The starting design is an antibody Fv set against the putative MazG catalytic core protein of Nostocaceae, with its light chain providing most of the contact. All structures and binding outcomes here are computational predictions, and none has been measured.

Target: MTPVVKPSSWLEKGIQLKKVNNINLFKITDELSDRMQELVDKKTADSQTPEEEAELEAIGELVIIVTYINGMIANEARESNEPGNRDMGIDRN

Starting design: VH: EVTLKESGPALVKPTQTLTLTCTFSGFSLSTSGISVGWIRQPPGKALEWLANIFSSDAKFYNPSLKNRLTISKDTSKNQVVLTMTNMDPVDTATYYCARVYKVYFDVWGQGTMVTVSS VL: DIQMTQSPSSLSASVGDRVTITCLASEDIDNALAWYQQKPGKAPKLLIYAAFLTESGVPSRFSGSGSGTDYTLTISSLQPEDFATYYCQQLFLGGTTFGGGTKVEIK

The two are predicted to dock like this:
């Protein structure tokens, strides 16, 4: 029985922590990026197995999760660092 | 069926504040992971994102317009409101609201044309 | 701020042609990218999300690929209804930027 690939199957080898503009973010690894490209090439060539189709979907869900989390991290950092006319109630440009 | 509709003035004078309302049906902002955003498009030009608001009340703004934009929601009325201050003729555009699902704009309203002119 | 350079700005092709549209991000956006189709006078429609996943109801002739800074939308066999402007969108770091658009005209 072939193991089912889930988004969590790629956590250890597919996701790394990396500092971008002094903020720690989650980034996909070259290993995961290469696998994604391989699966997309098979899809384009109409040669994916059902297991490979499921794997591509699982990888897509992981990318969505990472995108959302990084957005939250970056938004928190911007709110802490940006002077904002809305923060103060004082007219500030 | 998920639908969104923009409403607000068709004509605004320079320096005035624009207020746009997005009224939606077929989903609720009380549902986790769903948000509503605003995008504009000047005639014949590219799409420009303005702001998103999530069910958690988290708000994301286009950094170049942040000082001019305010987004808010009324979950009980299924409405999201965008306010943009100090309107200028360059802000003439079609304004869209759209649902955000899994971080992408999957359903869009029809858009409303706003002209900024003396 | 992440800039998206979309090319070409316009193209003309025949029905049945393979069409490729590219987006270059000013920095690595980690597949946080979508493609939209917009027909004249209508709102945009989501085609591709997470750089490579096809939205429900989108014909199989549309596919996305790429990684890092370089992303591609491919239409394998252009149909008359594919006359439209196509936009990429980056969603890295919670902000979003659209590409300048590619107008596809059918010969």
């Amino acid at each position: 029985m072939t193991p089912v690939v889930k988004p969590s199957s790629w956590l250890e080898k597919g996701i790394q922590l990396k500092k971008v503009n002094n903020i720690n973010l989650f980034k996909i690894t070259d290993e995961l990026s290469d696998r994604m490209q391989e699966l997309v090439d098979k899809k384009t060539a109409d040669s994916q197995t059902p297991e490979e189709e499921a794997e591509l979907e699982a990888i897509g869900e992981l990318v969505i999760i990472v995108t959302y989390i990084n957005g939250m991290i970056a938004n928190e950092a911007r709110e802490s660092n940006e002077p904002g006319n809305r923060d103060m109630g004082i007219d500030r440009n | 069926e998920v639908t969104l509709k923009e409403s607000g003035p068709a004509l605004v004078k320079p320096t005035q504040t624009l207020t746009l309302t997005c009224t939606f049906s077929g989903f609720s902002l009380s549902t986790s992971g769903i948000s509503v955003g605003w995008i504009r498009q000047p005639p014949g030009k590219a799409l420009e994102w303005l702001a998103n608001i999530f069910s958690s009340d988290a708000k994301f703004y286009n950094p170049s317009l942040k000082n001019r934009l305010t987004i808010s929601k009324d979950t009980s009325k299924n409405q999201v409101v965008l306010t943009m201050t100090n309107m200028d003729p360059v802000d003439t555009a079609t304004y869209y609201c759209a649902r955000v699902y899994k971080v992408y704009f999957d359903v869009w309203g029809q858009g409303t044309m706003v002209t900024v002119s003396s | 701020d992440i800039q998206m350079t979309q090319s070409p700005s316009s193209l003309s092709a025949s029905v049945g042609d393979r069409v490729t549209i590219t987006c270059l991000a000013s920095e690595d956006i980690d597949n946080a990218l979508a493609w939209y189709q917009q027909k004249p006078g209508k709102a945009p429609k989501l085609l591709i999300y997470a750089a490579f996943l096809t939205e429900s109801g989108v014909p199989s002739r549309f596919s996305g690929s790429g990684s890092g800074t370089d992303y591609t939308l491919t239409i394998s066999s252009l149909q008359p209804e594919d006359f439209a402007t196509y936009y990429c969108q980056q969603l890295f770091l919670g902000g979003t930027t659209f590409g300048g658009g590619t107008k596809v005209e059918i010969k």

Binder residues carry the prefix H: (heavy) or L: (light), and target residues have none. Numbering is sequential along each chain rather than by an antibody scheme.

The Fv lies along a target helix, with CDR-L2 near L56 to V63, CDR-H3 near E61 to Y68, and CDR-L3 and CDR-H2 around A74 and N75. CDR-L1 reaches a strand bearing K27 and I28, as well as M36 on another helix. Each variant is compared with its parent, the best design so far, and its mutations are carried forward only if it improves on that parent.

## Variant 1: H:K102M and L:D30L

In the parent, H:K102 forms a salt bridge with E61 and touches I64, while L:D30 rests against K27 and I28 and hydrogen-bonds to the I28 backbone. The variant is predicted to bind worse. Methionine touches I64 and Y68, leucine touches K27, and the pose shifts. Nonpolar contact probably fails to replace the lost polar interactions, though the two effects cannot be separated.

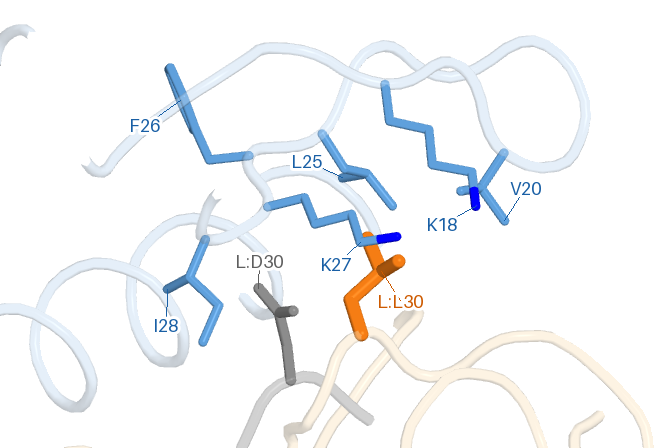
L:D30L near K27 and I28, with the old side chain gray, the new one orange and target residues blue. The close-ups each come from a single predicted structure, whose polar contacts are dashed; only those that persist from model to model count as bonds in the text.

## Variant 2: L:D30W

Tryptophan replaces the same strand-facing aspartate. Predicted binding is about the same. The ring spreads across K18, V20, L25, F26 and K27, which may offset the lost backbone hydrogen bond.

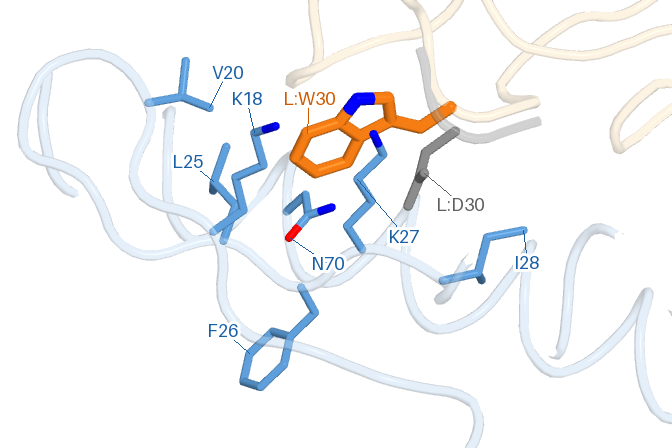
L:D30W with K18, V20 and L25 to I28.

## Variant 3: L:N31F

The CDR-L1 residue L:N31 touches only M36. With phenylalanine there, the design is expected to be a stronger binder and becomes the parent. The ring keeps M36 and adds I28 and S33, probably burying a largely hydrophobic patch between strand and helix.

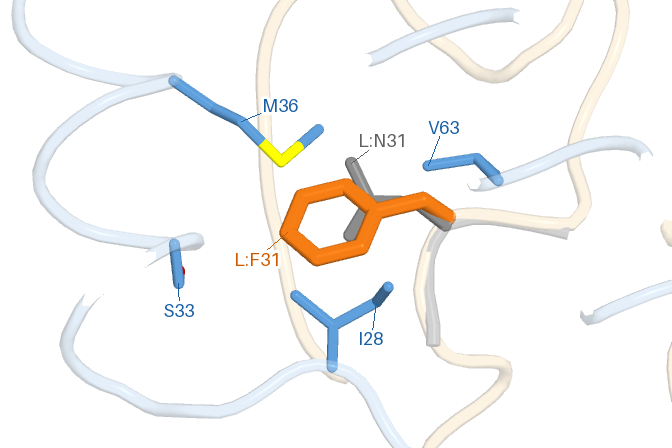
L:N31F with I28, S33 and M36.

## Variant 4: L:F31H and L:L53K

L:F31 covers I28, S33 and M36, and L:L53 in CDR-L2 lies against L56 and G60. The pair of mutations is predicted to make binding worse. Histidine retains only M36, while lysine leaves L56 and forms salt bridges with E57 and E61. The new charge pairs apparently do not repay the hydrophobic contact lost across both sites.

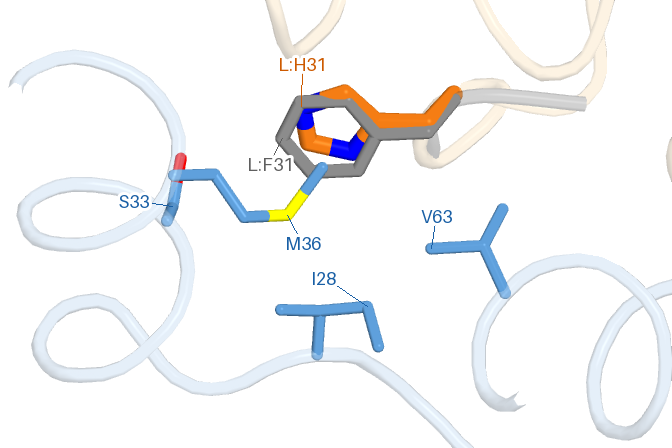
L:F31H with I28, S33 and M36.

## Variant 5: L:D30N

In this parent, L:D30 has a salt bridge with K27 in addition to its earlier contacts. Its neutral counterpart leaves predicted binding essentially unchanged. Asparagine hydrogen-bonds to the backbones of F26 and I28, plausibly compensating for the missing charge.

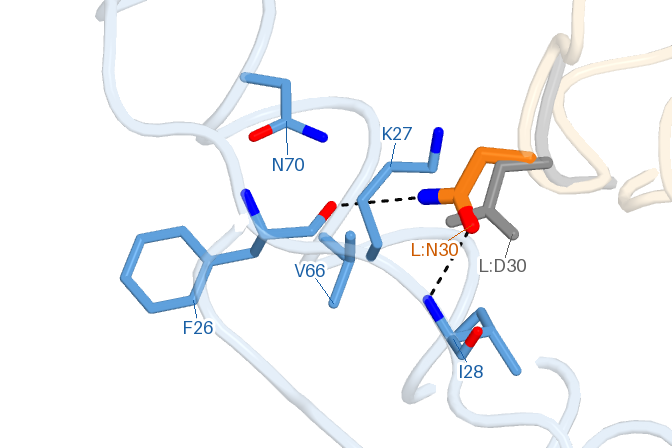
L:D30N with F26, K27 and I28.

## Variant 6: H:K102R and L:D30N

Both mutations replace salt-bridging residues, H:K102 opposite E61 and L:D30 opposite K27. The variant is predicted to bind about as well as the parent. Arginine preserves the E61 bridge and the I64 contact, and asparagine again bonds to the strand backbone, so both appear to be workable substitutes.

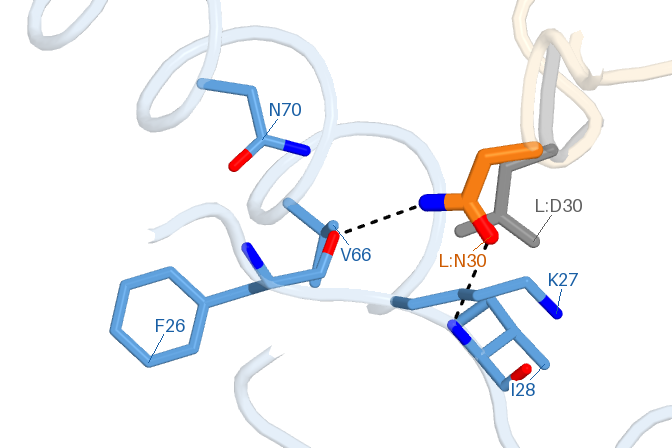
L:D30N beside the strand from F26 to I28.

## Variant 7: H:K59H and L:A32H

H:K59 only grazes N75, whereas L:A32 sits against T67. A weaker binder is expected. H:H59 makes marginal contact with R86, and L:H32 meets V63, V66 and T67, hydrogen-bonding to the last. These gains do not explain the decline, although histidine may be too bulky so close to the helix.

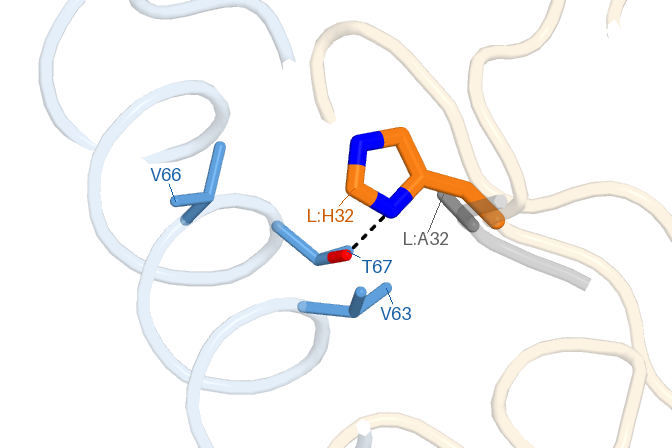
L:A32H with V63, V66 and T67.

## Variant 8: L:L53M and L:T96V

L:L53 touches L56 and G60, while L:T96 in CDR-L3 has no consistent partner on the target. This variant is predicted to bind better, and both mutations are carried forward. Methionine adds E57 to leucine's contacts, the pose shifts, and L:L91 meets T67. The flexible chain may follow the helix more closely, but valine, though still out of steady contact, could contribute indirectly.

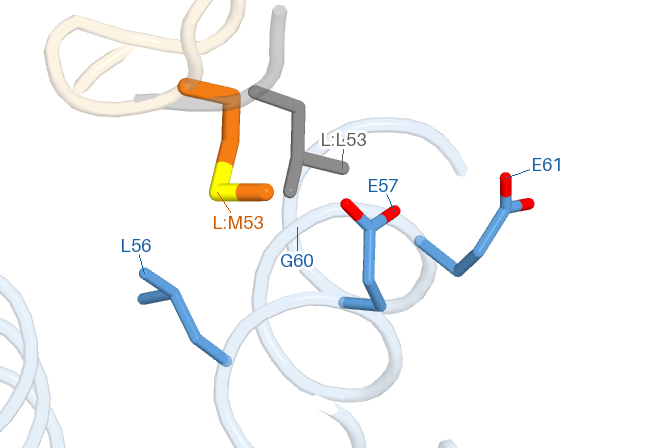
L:L53M with L56, E57 and G60.

## Variant 9: L:D30N

In the new parent, L:D30 still pairs with K27 and bonds to the I28 backbone. Asparagine makes no appreciable difference to predicted binding. Although the pose shifts, the same exchange of a salt bridge for an F26 backbone bond seems to balance out.

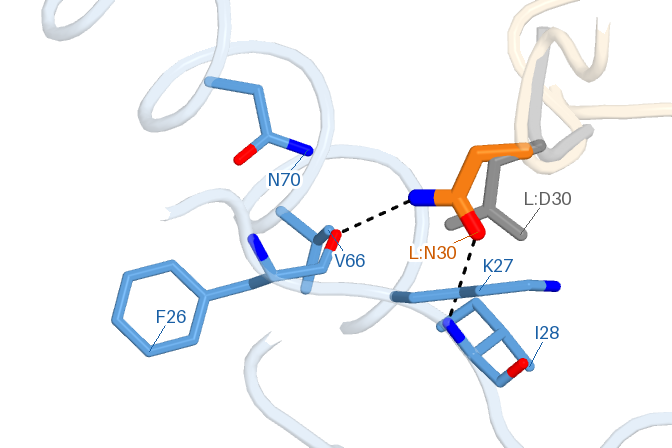
L:D30N with F26, K27, I28 and N70.

## Variant 10: H:Y61P and L:G94A

H:Y61 in CDR-H2 makes no lasting target contact, and L:G94 in CDR-L3 just brushes G71. The variant is expected to be neither stronger nor weaker. Proline reaches M88 and alanine settles against G71, while L:M53 loses E57. These changes may be too small to matter, or may cancel.

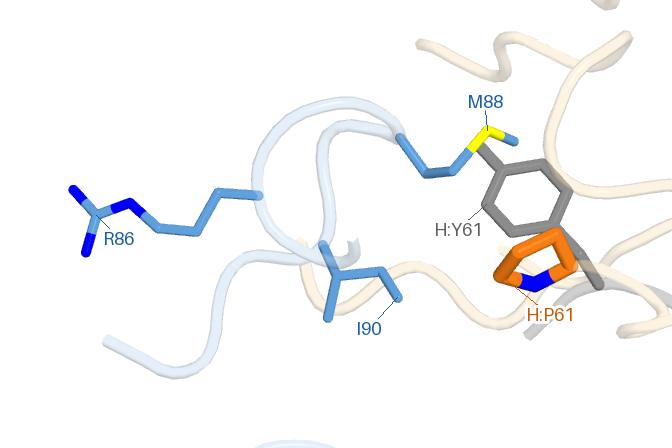
H:Y61P with R86, M88 and I90.

## Variant 11: L:D28W and L:M53S

L:D28 forms a salt bridge with K27, and L:M53 spans L56, E57 and G60. Replacing both gives a design predicted to bind worse. Tryptophan lies against K18 and K27, serine scarcely reaches G60, and in the shifted pose L:D30 also loses its K27 bridge. Lost charge pairing, lost helix coverage or both could be responsible.

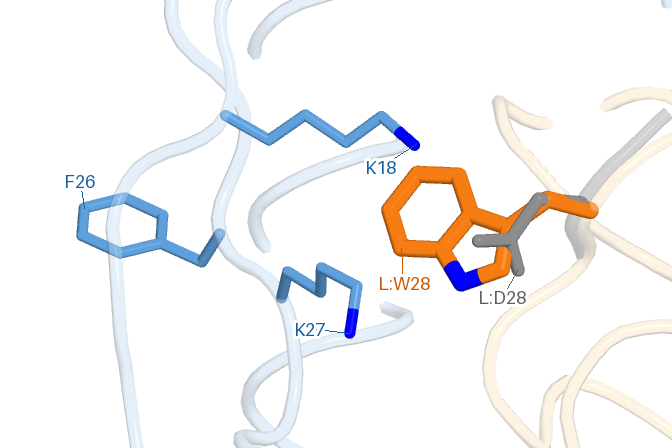
L:D28W with K18, F26 and K27.

## Variant 12: H:F60V

H:F60 touches G71 and N75 in the starting design but has no persistent contact in this parent. Predicted binding holds level with valine. It too lacks a regular partner, suggesting that the position contributes little here.

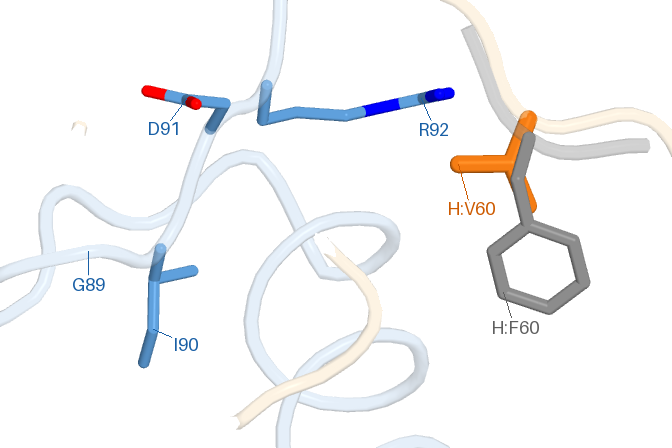
H:F60V with G89, I90, D91 and R92.

## Variant 13: H:F54M and L:G94F

H:F54 in CDR-H2 rests on Y68, and L:G94 lies at the edge of contact with G71. The result is expected to be a stronger binder and becomes the parent. L:F94 covers Y68, G71 and M72, while H:M54 only skims Y68 and L:A32 eases away from T67. Because G71 has no side chain, it plausibly leaves room for a ring to lie against the helix, although neither mutation is tested alone.

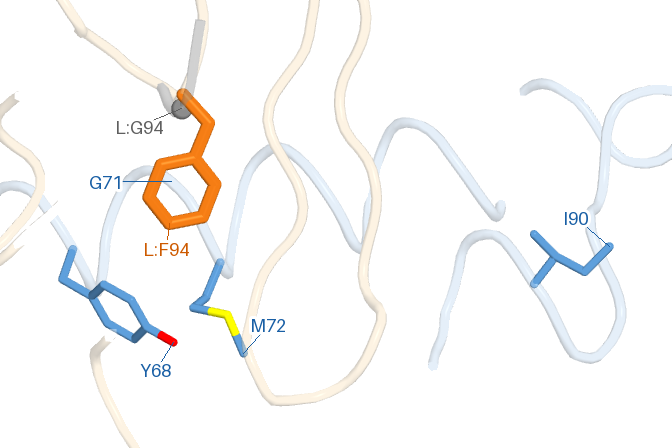
L:G94F with Y68, G71 and M72.

## Variant 14: L:F31L

Leucine replaces the ring that covers I28, S33 and M36. The variant is predicted to bind much as the parent does. Leucine keeps I28 and exchanges the others for V63, suggesting that hydrophobic character matters more here than aromaticity.

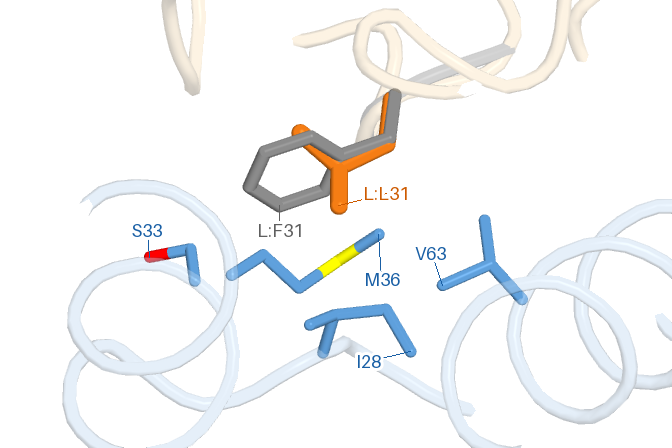
L:F31L with I28, S33, M36 and V63.

## Variant 15: L:A32H

L:A32, now only lightly touching T67, is mutated on its own. The design is predicted to bind far worse. Histidine contacts V66 and T67 and hydrogen-bonds to T67, while L:L91 loses its contact there. As suspected in variant 7, the site may be too cramped for a ring, whatever bond it offers.

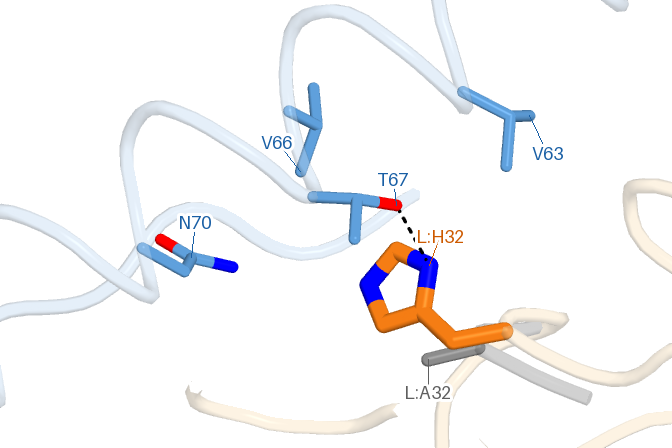
L:A32H with V66, T67 and N70.

## Variant 16: L:F31Y and L:F94Y

A hydroxyl is added both to L:F31, over I28, S33 and M36, and to L:F94, over Y68, G71 and M72. This is expected to be a weaker binder. L:Y31 hydrogen-bonds to S33 but loses M36, and L:Y94 bonds to the Y68 backbone but loses M72. The bonds probably fail to cover the lost methionine contacts and the cost of removing water from the hydroxyls, though each site's share is unknown.

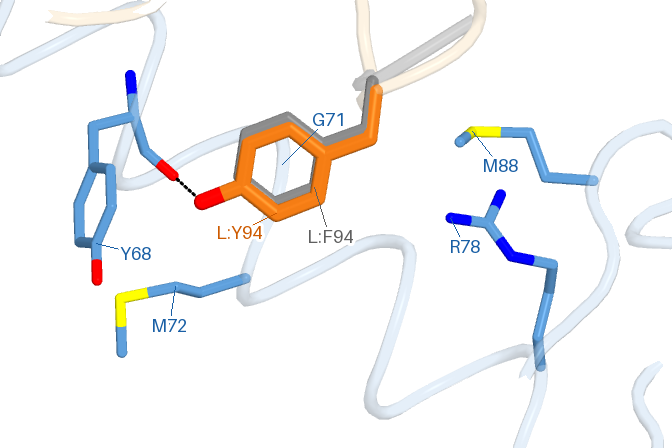
L:F94Y with Y68, G71 and M72.

## Variant 17: L:Y49F

The framework residue L:Y49 leans on I64. Removing its hydroxyl has little predicted effect on binding. Phenylalanine keeps I64, so the ring seems sufficient, even though L:M53 loses E57.

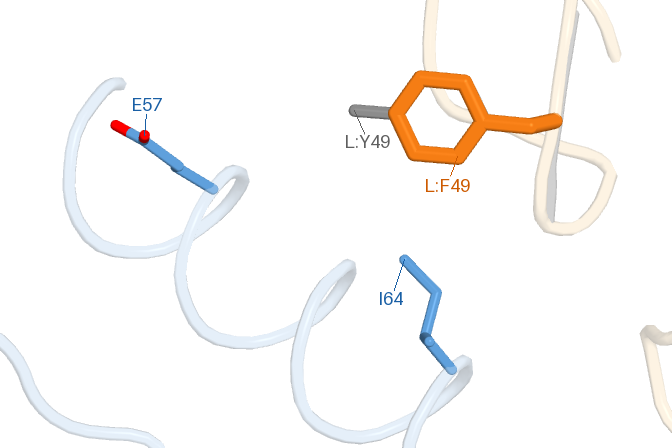
L:Y49F with E57 and I64.

## What the predictions favor

The best design is variant 13, which carries H:F54M, L:N31F, L:L53M, L:G94F and L:T96V. It is predicted to bind far better than the starting design, and its interface is modelled with confidence.

Final design: VH: EVTLKESGPALVKPTQTLTLTCTFSGFSLSTSGISVGWIRQPPGKALEWLANIMSSDAKFYNPSLKNRLTISKDTSKNQVVLTMTNMDPVDTATYYCARVYKVYFDVWGQGTMVTVSS VL: DIQMTQSPSSLSASVGDRVTITCLASEDIDFALAWYQQKPGKAPKLLIYAAFMTESGVPSRFSGSGSGTDYTLTISSLQPEDFATYYCQQLFLFGVTFGGGTKVEIK

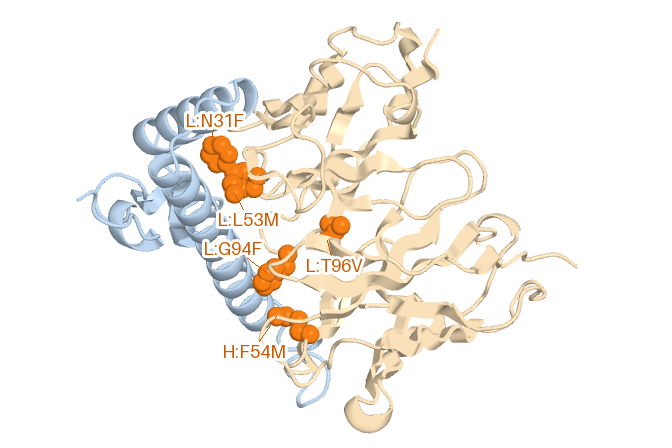
The final complex, with the target pale blue, the binder pale orange and side chains that differ from the start as orange spheres.

The predictions favor sizeable hydrophobic side chains on the light-chain loops: phenylalanine or leucine at L:31 beside I28, methionine at L:53 over L56 and G60, and phenylalanine at L:94 over Y68, G71 and M72. Of these, only the preference at L:31 rests on single mutations. An aromatic ring at L:49 suits I64, with or without a hydroxyl.

Polar contacts flank this surface. Lysine or arginine at H:102 pairs with E61, and aspartate at L:28 pairs with K18 and K27. L:30 is more tolerant, accepting aspartate or asparagine for backbone bonding, or tryptophan for broad contact.

The clearest choice to avoid is histidine at L:32, where the small alanine is favored. Variants that put polar residues at L:31, L:53 or L:94 in place of the hydrophobic ones are also predicted to bind worse, even when they gain hydrogen bonds or salt bridges.